# Designing an antibody Fv against a DUF2442 domain-containing protein

The site on this bacterial DUF2442 domain-containing protein places hydrophobic side chains among acidic and basic ones. A binder must cover the greasy surface while leaving the neighboring charges either solvated or paired. Every structure and binding effect described here is a computational prediction, not a measurement.

Target sequence: MLKVKKVQPNRNLTLNVELSDGRVGAFDMKPFVNKGVFVVLHDYDNFKKVRPFLSGVVWDNGADLSADTISCGLLSPNFKHSQDRVTKF

Starting Fv: VH: QVQLQQSGAELVRPGTSVKVSCKASGYSLANRYMEWIKQRPGQGLEWIGVINTSSGETNYNEKFRVKATLTADKSSSTAYMQLSSLTSDDSAVYFCARLLNFYWGQGTLVTVSA VL: DIVMTQAAPSVPVTPGESVSISCRSSKSYLDDNGDTQLFWFLQRPGQSPQVLIYRVSERDSGVPDRFSGSGSGTAFTLRISRVEAEDVGVYYCMQEHDSTYTFGSGTRLEIK

The two are predicted to dock like this:
Amino acid sequence: MLKVKKVQPNRNLTLNVELSDGRVGAFDMKPFVNKGVFVVLHDYDNFKKVRPFLSGVVWDNGADLSADTISCGLLSPNFKHSQDRVTKF
Amino acid sequence: QVQLQQSGAELVRPGTSVKVSCKASGYSLANRYMEWIKQRPGQGLEWIGVINTSSGETNYNEKFRVKATLTADKSSSTAYMQLSSLTSDDSAVYFCARLLNFYWGQGTLVTVSA
Amino acid sequence: DIVMTQAAPSVPVTPGESVSISCRSSKSYLDDNGDTQLFWFLQRPGQSPQVLIYRVSERDSGVPDRFSGSGSGTAFTLRISRVEAEDVGVYYCMQEHDSTYTFGSGTRLEIK
């Protein structure tokens, strides 16, 4: 089962992520933070309170994303041009 | 306001199974997790496990991995816990809770009696 | 696996005085943000537990400011200032790590 092993929030509302299959990349949350339960995450003080939970990630308010959703949007093929988005764990 | 309503008290025989339900109402889309907690009379709280009610993904306290099975029905906003091979040690109040959103059900008393 | 210990099974207190309830974990756990997911609950007689404190020191909405949480690493404290009769019950700490929850043994607050 694909799992998020590590997650770090960035002030530009992206997540640096390490997946259980070894992929490391960035996931852009900006399309999500105007919708439903994610709206409060536009405020970085809320956005930064994220952690792995089960296979995905969870925020304090119970909002979550699955590993599959994160995997589908993960920036990986153009690593050299997105270096400020690559996670350093 | 979210409310967690649990099914009624159960009086059951040793060696049987029982299934407790927990229905969420007053709904919030953020509330996809459900935890289950055991409390024997006059004793403390024990976490049984957690389920993601949308995906069915679970994590169990190892003590309860064989004893308890967590399931959910997303369309009815209902989570279930089944306890198998009941013994007197299983007599307790069982709570459902959404710990990340700070809601607790009212508890379901299960009494296992010969 | 985490073991959460509350060394005092009960604490008597005179109304109006302050009390501290201790909780220790067998290991120190931090999430990816360097935070400890530690909670305090109160269970009043005949009731379901209710949260008081999350993330070590954050009060839930509606919890009076005479309740405060502190600690780090393996040692955590709930402080109750100006104890009132309504504070009677059992206090549990709980830690979440890697989708696993562990409750402390509980500390009963008794008013004399």
């Amino acid at each position: 089962m694909l799992k998020v092993k590590k997650v770090q929030p960035n002030r530009n509302l992206t997540l640096n992520v390490e997946l259980s299959d070894g992929r490391v990349g960035a996931f852009d949350m900006k399309p999500f933070v105007n919708k439903g339960v994610f709206v409060v995450l536009h405020d970085y003080d809320n956005f930064k309170k994220v952690r792995p939970f089960l296979s995905g990630v969870v925020w304090d308010n119970g909002a979550d994303l699955s590993a599959d959703t994160i995997s589908c949007g993960l920036l990986s093929p153009n690593f050299k041009h997105s270096q400020d988005r690559v996670t350093k764990f | 306001q979210v409310q967690l309503q649990q099914s009624g008290a159960e009086l059951v025989r040793p060696g049987t199974s029982v299934k407790v339900s927990c229905k969420a109402s007053g709904y919030s889309l953020a509330n996809r997790y459900m935890e289950w907690i055991k409390q024997r009379p006059g004793q403390g709280l024990e976490w049984i496990g957690v389920i993601n009610t949308s995906s069915g993904e679970t994590n169990y306290n190892e003590k309860f991995r064989v004893k308890a099975t967590l399931t959910a029905d997303k369309s009815s906003s209902t989570a279930y816990m089944q306890l198998s091979s009941l013994t007197s040690d299983d007599s307790a109040v069982y709570f459902c809770a959404r710990l990340l959103n700070f809601y607790w059900g009212q508890g379901t008393l299960v009494t296992v009696s010969a | 696996d985490i073991v959460m210990t509350q060394a005092a099974p009960s604490v008597p207190v005179t109304p109006g005085e302050s009390v501290s309830i201790s909780c220790r974990s067998s290991k120190s756990y931090l999430d990816d943000n360097g935070d400890t997911q530690l909670f305090w609950f109160l269970q009043r007689p005949g009731q379901s537990p209710q949260v008081l404190i999350y993330r070590v020191s954050e009060r839930d909405s509606g919890v009076p400011d005479r309740f405060s949480g502190s600690g780090s690493g393996t040692a955590f404290t709930l402080r109750i200032s100006r104890v009132e009769a309504e504070d009677v019950g059992v206090y549990y700490c709980m830690q979440e790590h890697d989708s696993t929850y562990t409750f402390g043994s509980g500390t009963r607050l008794e008013i004399k």

The prefixes H: and L: mark the binder's heavy and light chains, and unprefixed residues belong to the target. Numbering is sequential along each chain.

Step 1. With H:R32S, the binder is predicted to perform like the running best, here the starting design. The CDR-H1 arginine forms a salt bridge with D64, which serine only grazes. The ion pair may barely repay the cost of desolvating its charges. Arginine stays.

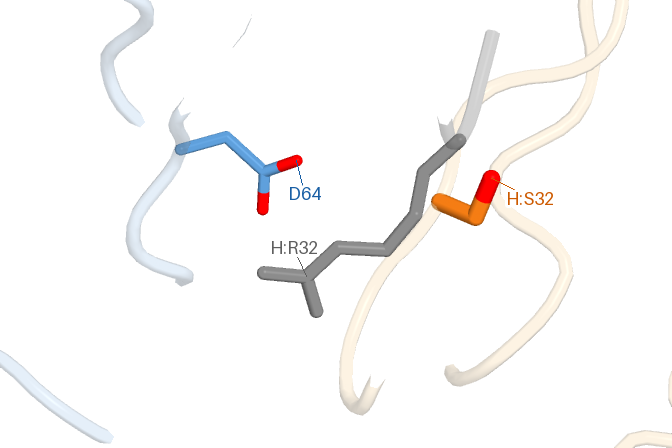
H:R32S beside D64, with the old side chain gray, the new one orange and target residues blue. Throughout, dashed lines are the polar contacts of just the one model drawn; some don't hold up in repeat predictions, and the text doesn't count them.

Step 2. For L:S99M, the computed verdict is strongly unfavorable. This CDR-L3 serine rests against F53 and L54 and hydrogen-bonds to the L54 backbone. With methionine, the binder cannot be placed reliably, perhaps because the longer side chain lacks room. Serine stays.

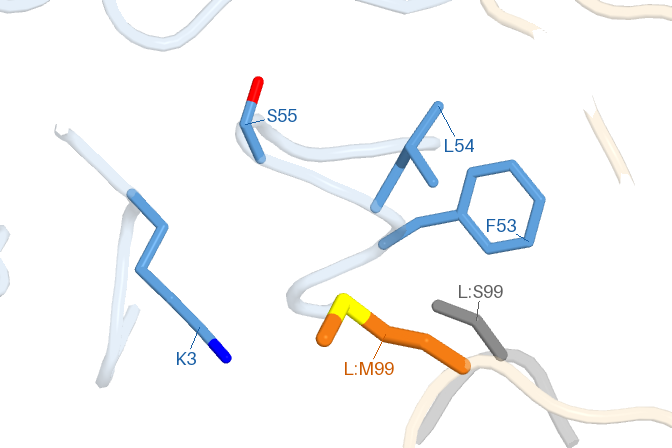
L:S99M with target residues K3, F53, L54 and S55.

Step 3. The binder bearing H:Y33F is predicted to stick far better than the running best. Both CDR-H1 rings lie against F53, L54, V58 and D64, so the contacts alone do not explain the gain. Plausibly, the tyrosine hydroxyl is costly to bury in this largely hydrophobic patch. H:Y33F is carried forward.

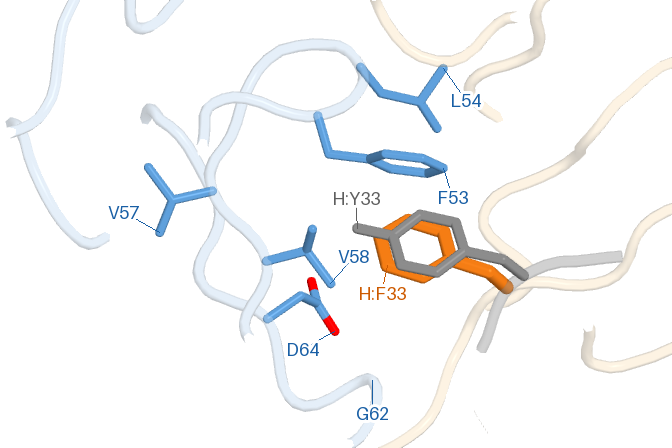
H:Y33F among F53, L54, V58 and D64.

Step 4. With H:N52H, the modelled binder outperforms the running best. The CDR-H2 asparagine only brushes L54 and D64, whereas histidine hydrogen-bonds to D64, probably helped by its longer reach. Nearby, H:N31 and H:L100 settle against G62, and H:L100 leaves F53. H:N52H is carried forward.

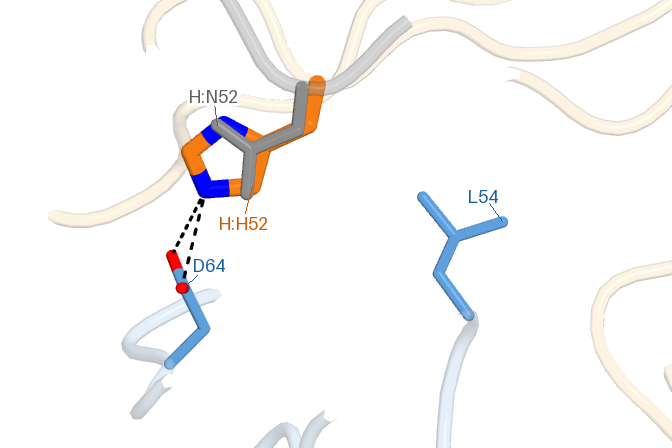
H:N52H near L54 and D64.

Step 5. For H:S28T, the predicted verdict is neutral. Neither residue keeps in contact with the target from this CDR-H1 position, so the added methyl group presumably has nothing to act on. The mutation is not kept.

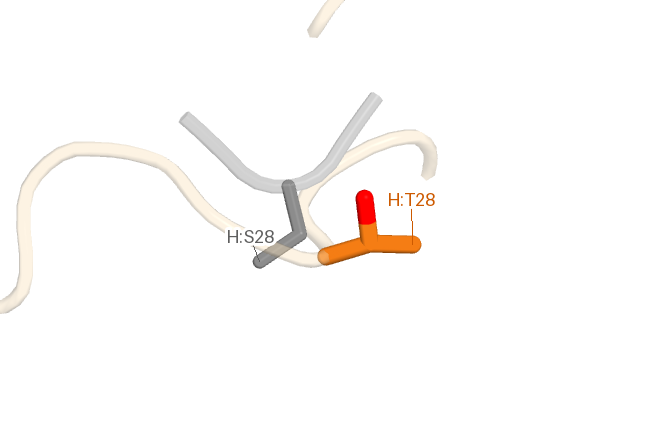
H:S28T, with no target residue close enough to draw.

Step 6. The binder bearing H:F33Y is expected to stick worse than the running best. The restored tyrosine meets the same target residues as phenylalanine, and H:L100 even gains contact with V58. The hydroxyl again looks like the liability, now with H:H52 present. Phenylalanine stays.

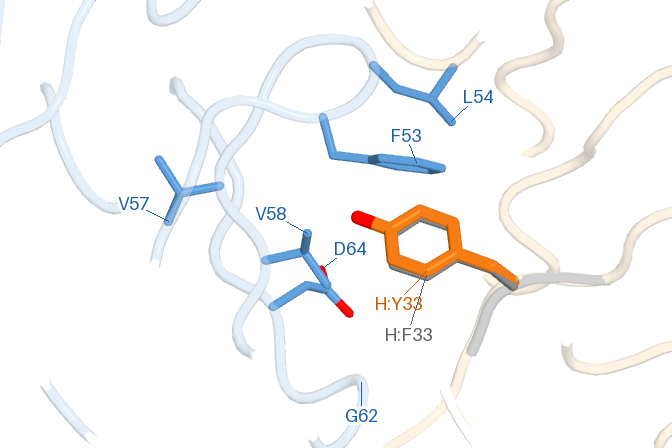
H:F33Y among F53, L54, V58 and D64.

Step 7. With H:F33R, the binder is predicted to underperform the running best by a wide margin. Arginine touches F53 and G62, hydrogen-bonds to the G62 backbone and forms a salt bridge with D64, but gives up L54 and V58. H:L100 shifts from G62 to F53 and V58. New polar bonds apparently cannot replace the ring's hydrophobic fit, and the mutation is dropped.

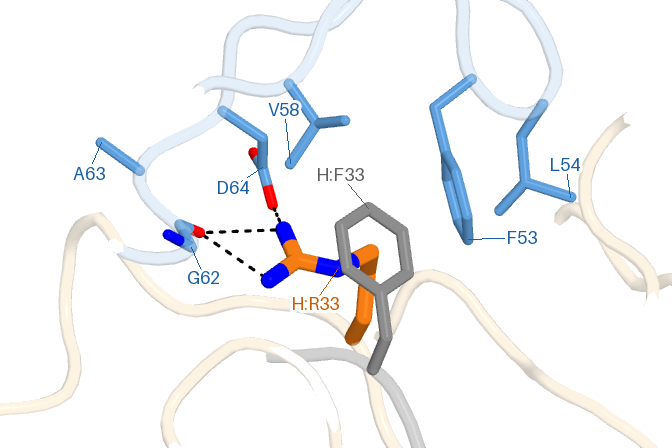
H:F33R with F53, L54, V58, G62 and D64.

Step 8. For L:S99I, the computed verdict is strongly unfavorable. Serine fits against F53 and L54, but the isoleucine variant yields no trustworthy complex to inspect. A bulkier, wholly nonpolar side chain may be a poor neighbor for the L54 backbone. Serine stays.

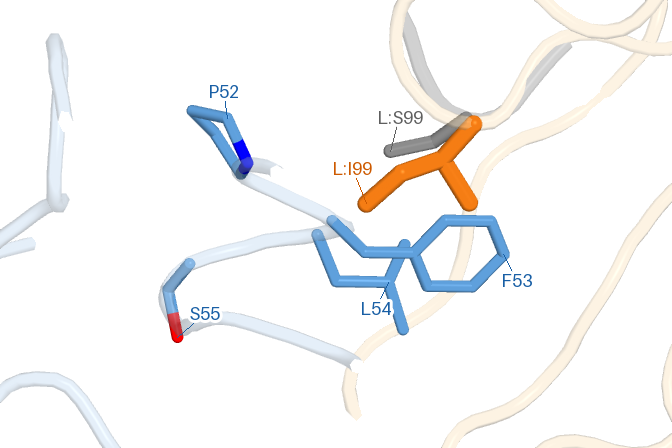
L:S99I laid onto the earlier design's pose, beside P52, F53, L54 and S55.

Step 9. The binder bearing L:S99N is predicted to stick far worse than the running best. Asparagine preserves the contacts with F53 and L54, including the backbone hydrogen bond, while H:L100 trades G62 for V58. These changes do not explain so large a loss, though the amide may be too bulky or costly to desolvate. Serine stays.

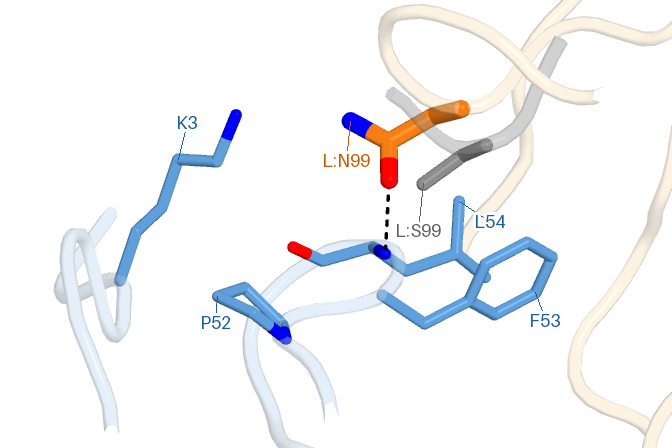
L:S99N with K3, P52, F53 and L54.

Step 10. With L:Y101M, the modelled binder performs like the running best. Methionine takes over the CDR-L3 tyrosine's contact with F53, while H:L100 loses G62. This position seems to accept nonpolar surface with or without a ring. Tyrosine stays.

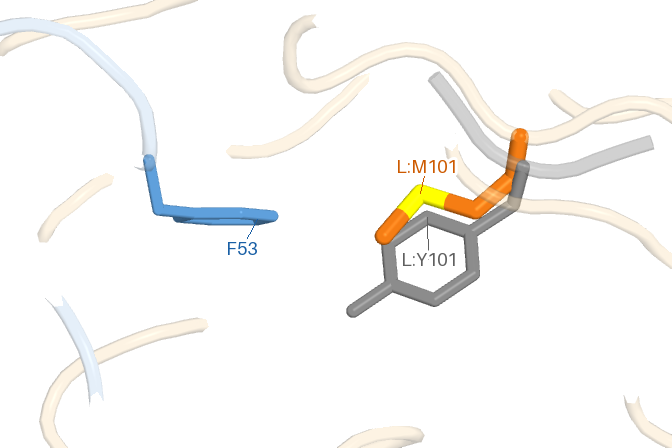
L:Y101M beside F53.

Step 11. For H:N101F, the predicted verdict is strongly unfavorable. The CDR-H3 asparagine hydrogen-bonds to the N61 backbone, whereas phenylalanine finds no lasting contact, and H:N31 also loses G62. The missing bond need not be the main cause, since a large ring could disturb the surrounding loops. Asparagine stays.

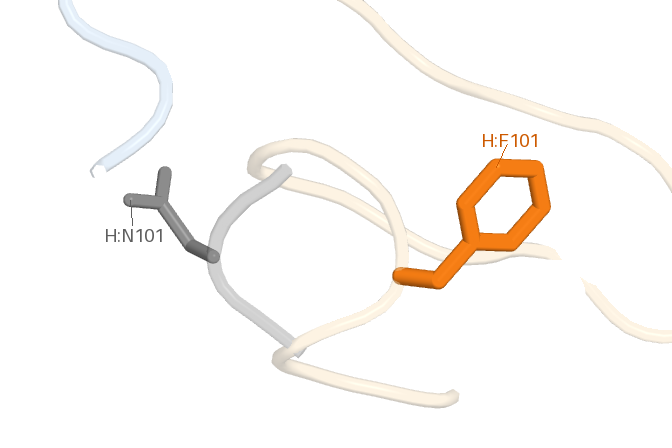
H:N101F, with the old binder laid onto the new pose and no target residue close enough to draw.

Step 12. The binder bearing H:F33W is expected to stick far worse than the running best. Tryptophan keeps F53, V58 and D64 but exchanges L54 for G62. H:A30 loses V37, and H:N31 and H:L100 lose G62. The larger ring seems to displace its neighbors, at a cost that new H:L100 contacts with F53 and V58 and a salt bridge from L:D35 to K49 do not offset. Phenylalanine stays.

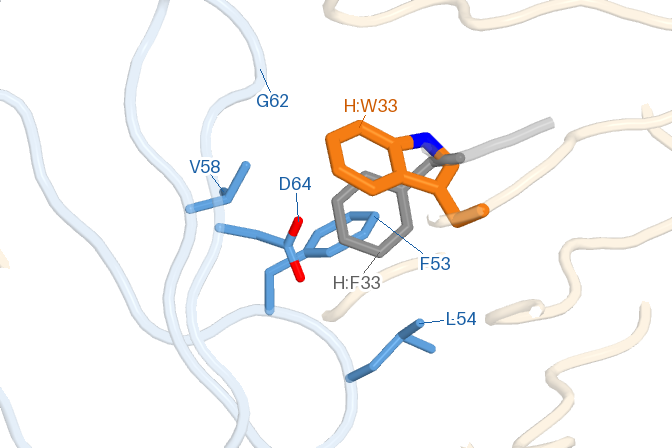
H:F33W among F53, L54, V58, G62 and D64.

Step 13. With H:H52Y, the binder is predicted to fall far below the running best. Tyrosine still hydrogen-bonds to D64 and also presses against L54, D64 and S66. H:V50 and H:L100 gain hydrophobic contacts, but CDR-H1 loses its hold at V37, V58 and G62. The bigger side chain probably crowds that loop. Histidine stays.

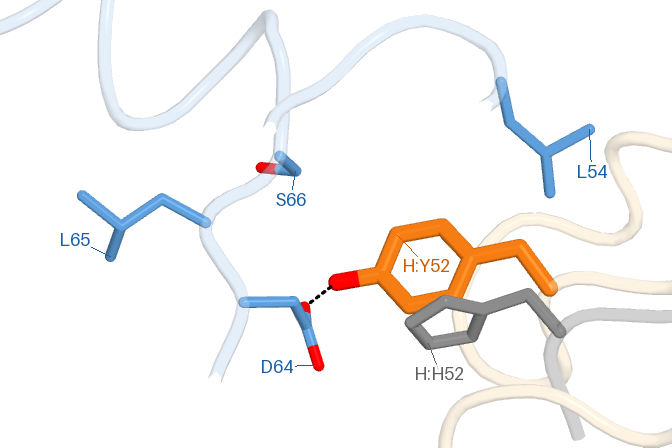
H:H52Y with L54, D64, L65 and S66.

Step 14. For H:L100H, the computed verdict is neutral. This CDR-H3 leucine touches G62, and histidine reaches F53 and V58 as well. H:V50 gains contact with L54 and L:E96 with R51, but H:N101 loses its hydrogen bond to N61. Gains and losses may cancel. Leucine stays.

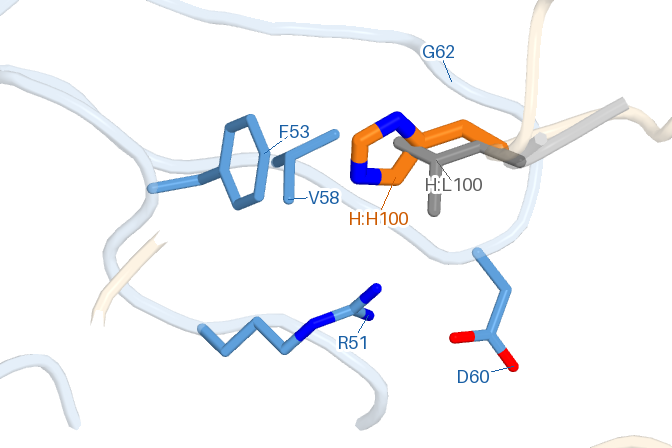
H:L100H with R51, F53, V58, D60 and G62.

Step 15. The binder bearing H:F33L, L:Y54G and L:R55H is predicted to stick worse than the running best. Of the ring's partners, H:L33 retains only F53. The framework glycine loses a marginal contact with D60. In CDR-L2, L:H55 eases the charge repulsion near K49 and R51 but turns the D60 salt bridge into a hydrogen bond. Lost ring packing is a plausible cause, though the effects cannot be separated. None is kept.

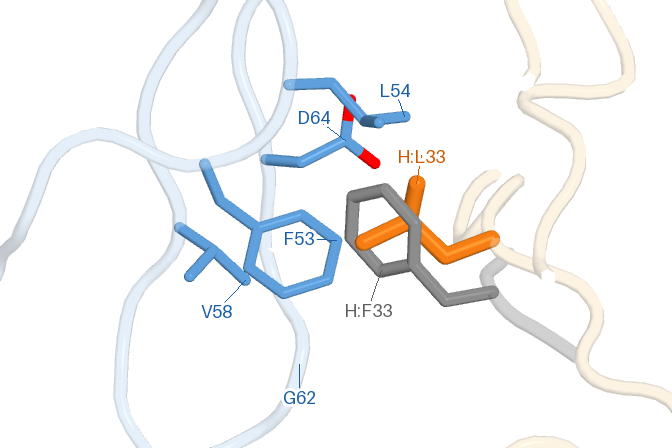
H:F33L among F53, L54, V58, G62 and D64.

Step 16. With H:L29S, H:L99F and L:Y29L, the modelled binder outperforms the running best. H:L29 only skims V37, and none of the new residues steadily touches the target. Hydrogen bonds from H:N101 to the N61 backbone and from L:N33 to the V50 backbone disappear. The contacts do not explain the gain, which may arise from altered loop support. All three mutations are carried forward, with none credited individually.

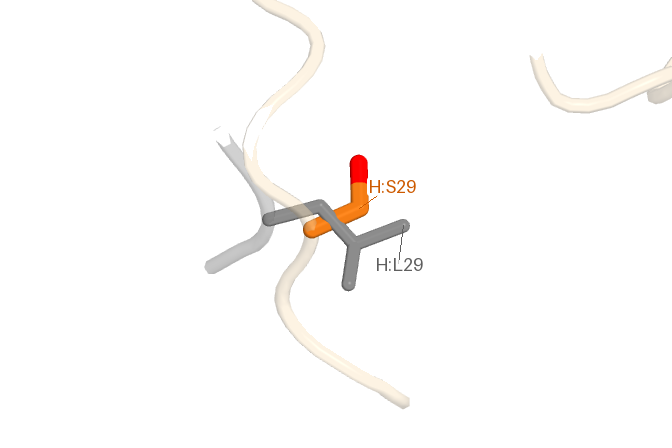
H:L29S, with no target residue close enough to draw.

Step 17. For H:N31T, H:L100N and L:S99T, the predicted verdict is neutral. H:T31 loosens the contact with G62, while H:N100 maintains its own. L:T99 keeps serine's packing and L54 backbone hydrogen bond, and L:Y101 gains a hydrogen bond to R51. Threonine's small size and hydroxyl may suit the position, although the other mutations could mask a cost. None is kept.

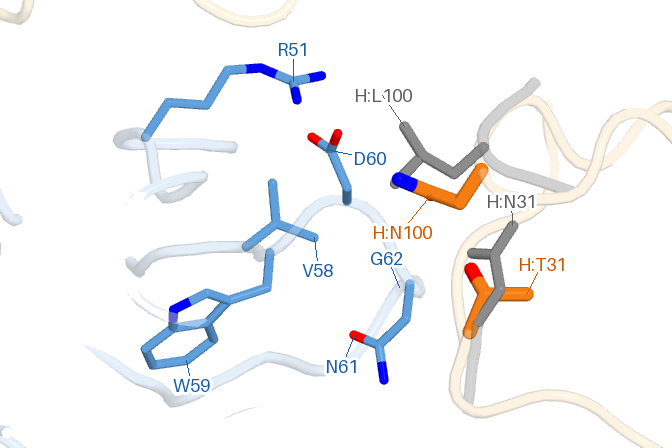
H:L100N and H:N31T with R51, V58, D60, N61 and G62.

Step 18. The binder bearing H:F33V, H:E57Q and L:D32L is expected to stick worse than the running best. H:V33 reaches F53 but loses L54, V58 and D64. H:Q57 preserves glutamate's packing and hydrogen bonds at L54 and S55, and L:L32 leans on K6, which aspartate scarcely reaches. Losing the ring is again a likely cause, though not isolated. None is kept.

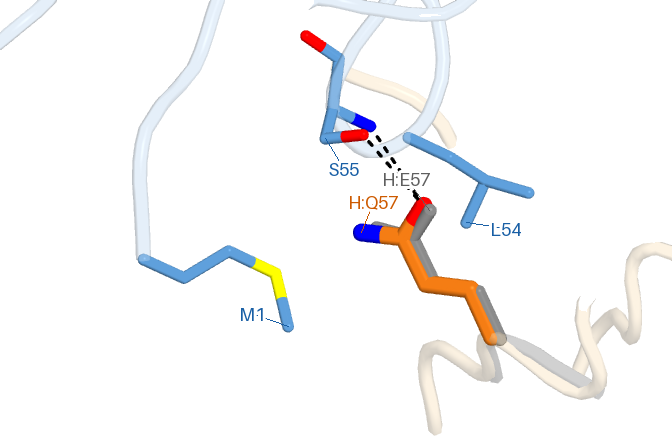
H:E57Q with M1, L54 and S55.

The overall best design comes from step 16. It carries H:L29S, H:Y33F, H:N52H, H:L99F and L:Y29L, and is predicted to bind far better than the start, with a confidently modelled interface.

Final Fv: VH: QVQLQQSGAELVRPGTSVKVSCKASGYSSANRFMEWIKQRPGQGLEWIGVIHTSSGETNYNEKFRVKATLTADKSSSTAYMQLSSLTSDDSAVYFCARFLNFYWGQGTLVTVSA VL: DIVMTQAAPSVPVTPGESVSISCRSSKSLLDDNGDTQLFWFLQRPGQSPQVLIYRVSERDSGVPDRFSGSGSGTAFTLRISRVEAEDVGVYYCMQEHDSTYTFGSGTRLEIK

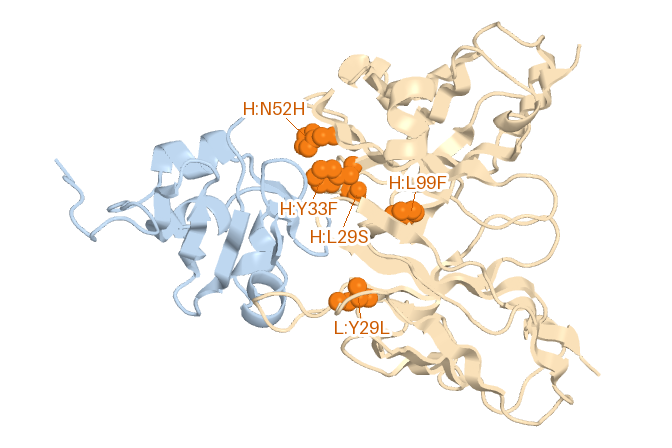
The final complex, with the target pale blue, the binder pale orange and side chains that differ from the start as orange spheres.

The predictions favor a binder that covers F53, L54 and V58 with closely fitted side chains. H:33 wants phenylalanine: tyrosine, arginine and tryptophan all fare worse, as do combinations containing smaller aliphatic residues. At H:52, histidine reaches D64 without tyrosine's bulk. L:99 favors serine, or possibly threonine, against the L54 backbone, and H:101 favors asparagine over phenylalanine.

Around this center, the model pairs L:E96 with R51, L:R55 with D60 and H:E57 with S55, although no step isolates their worth. H:32, H:100 and L:101 tolerate the replacements tried. The predictions argue against larger side chains at the closely fitted positions, and against trading hydrophobic packing for extra polar bonds.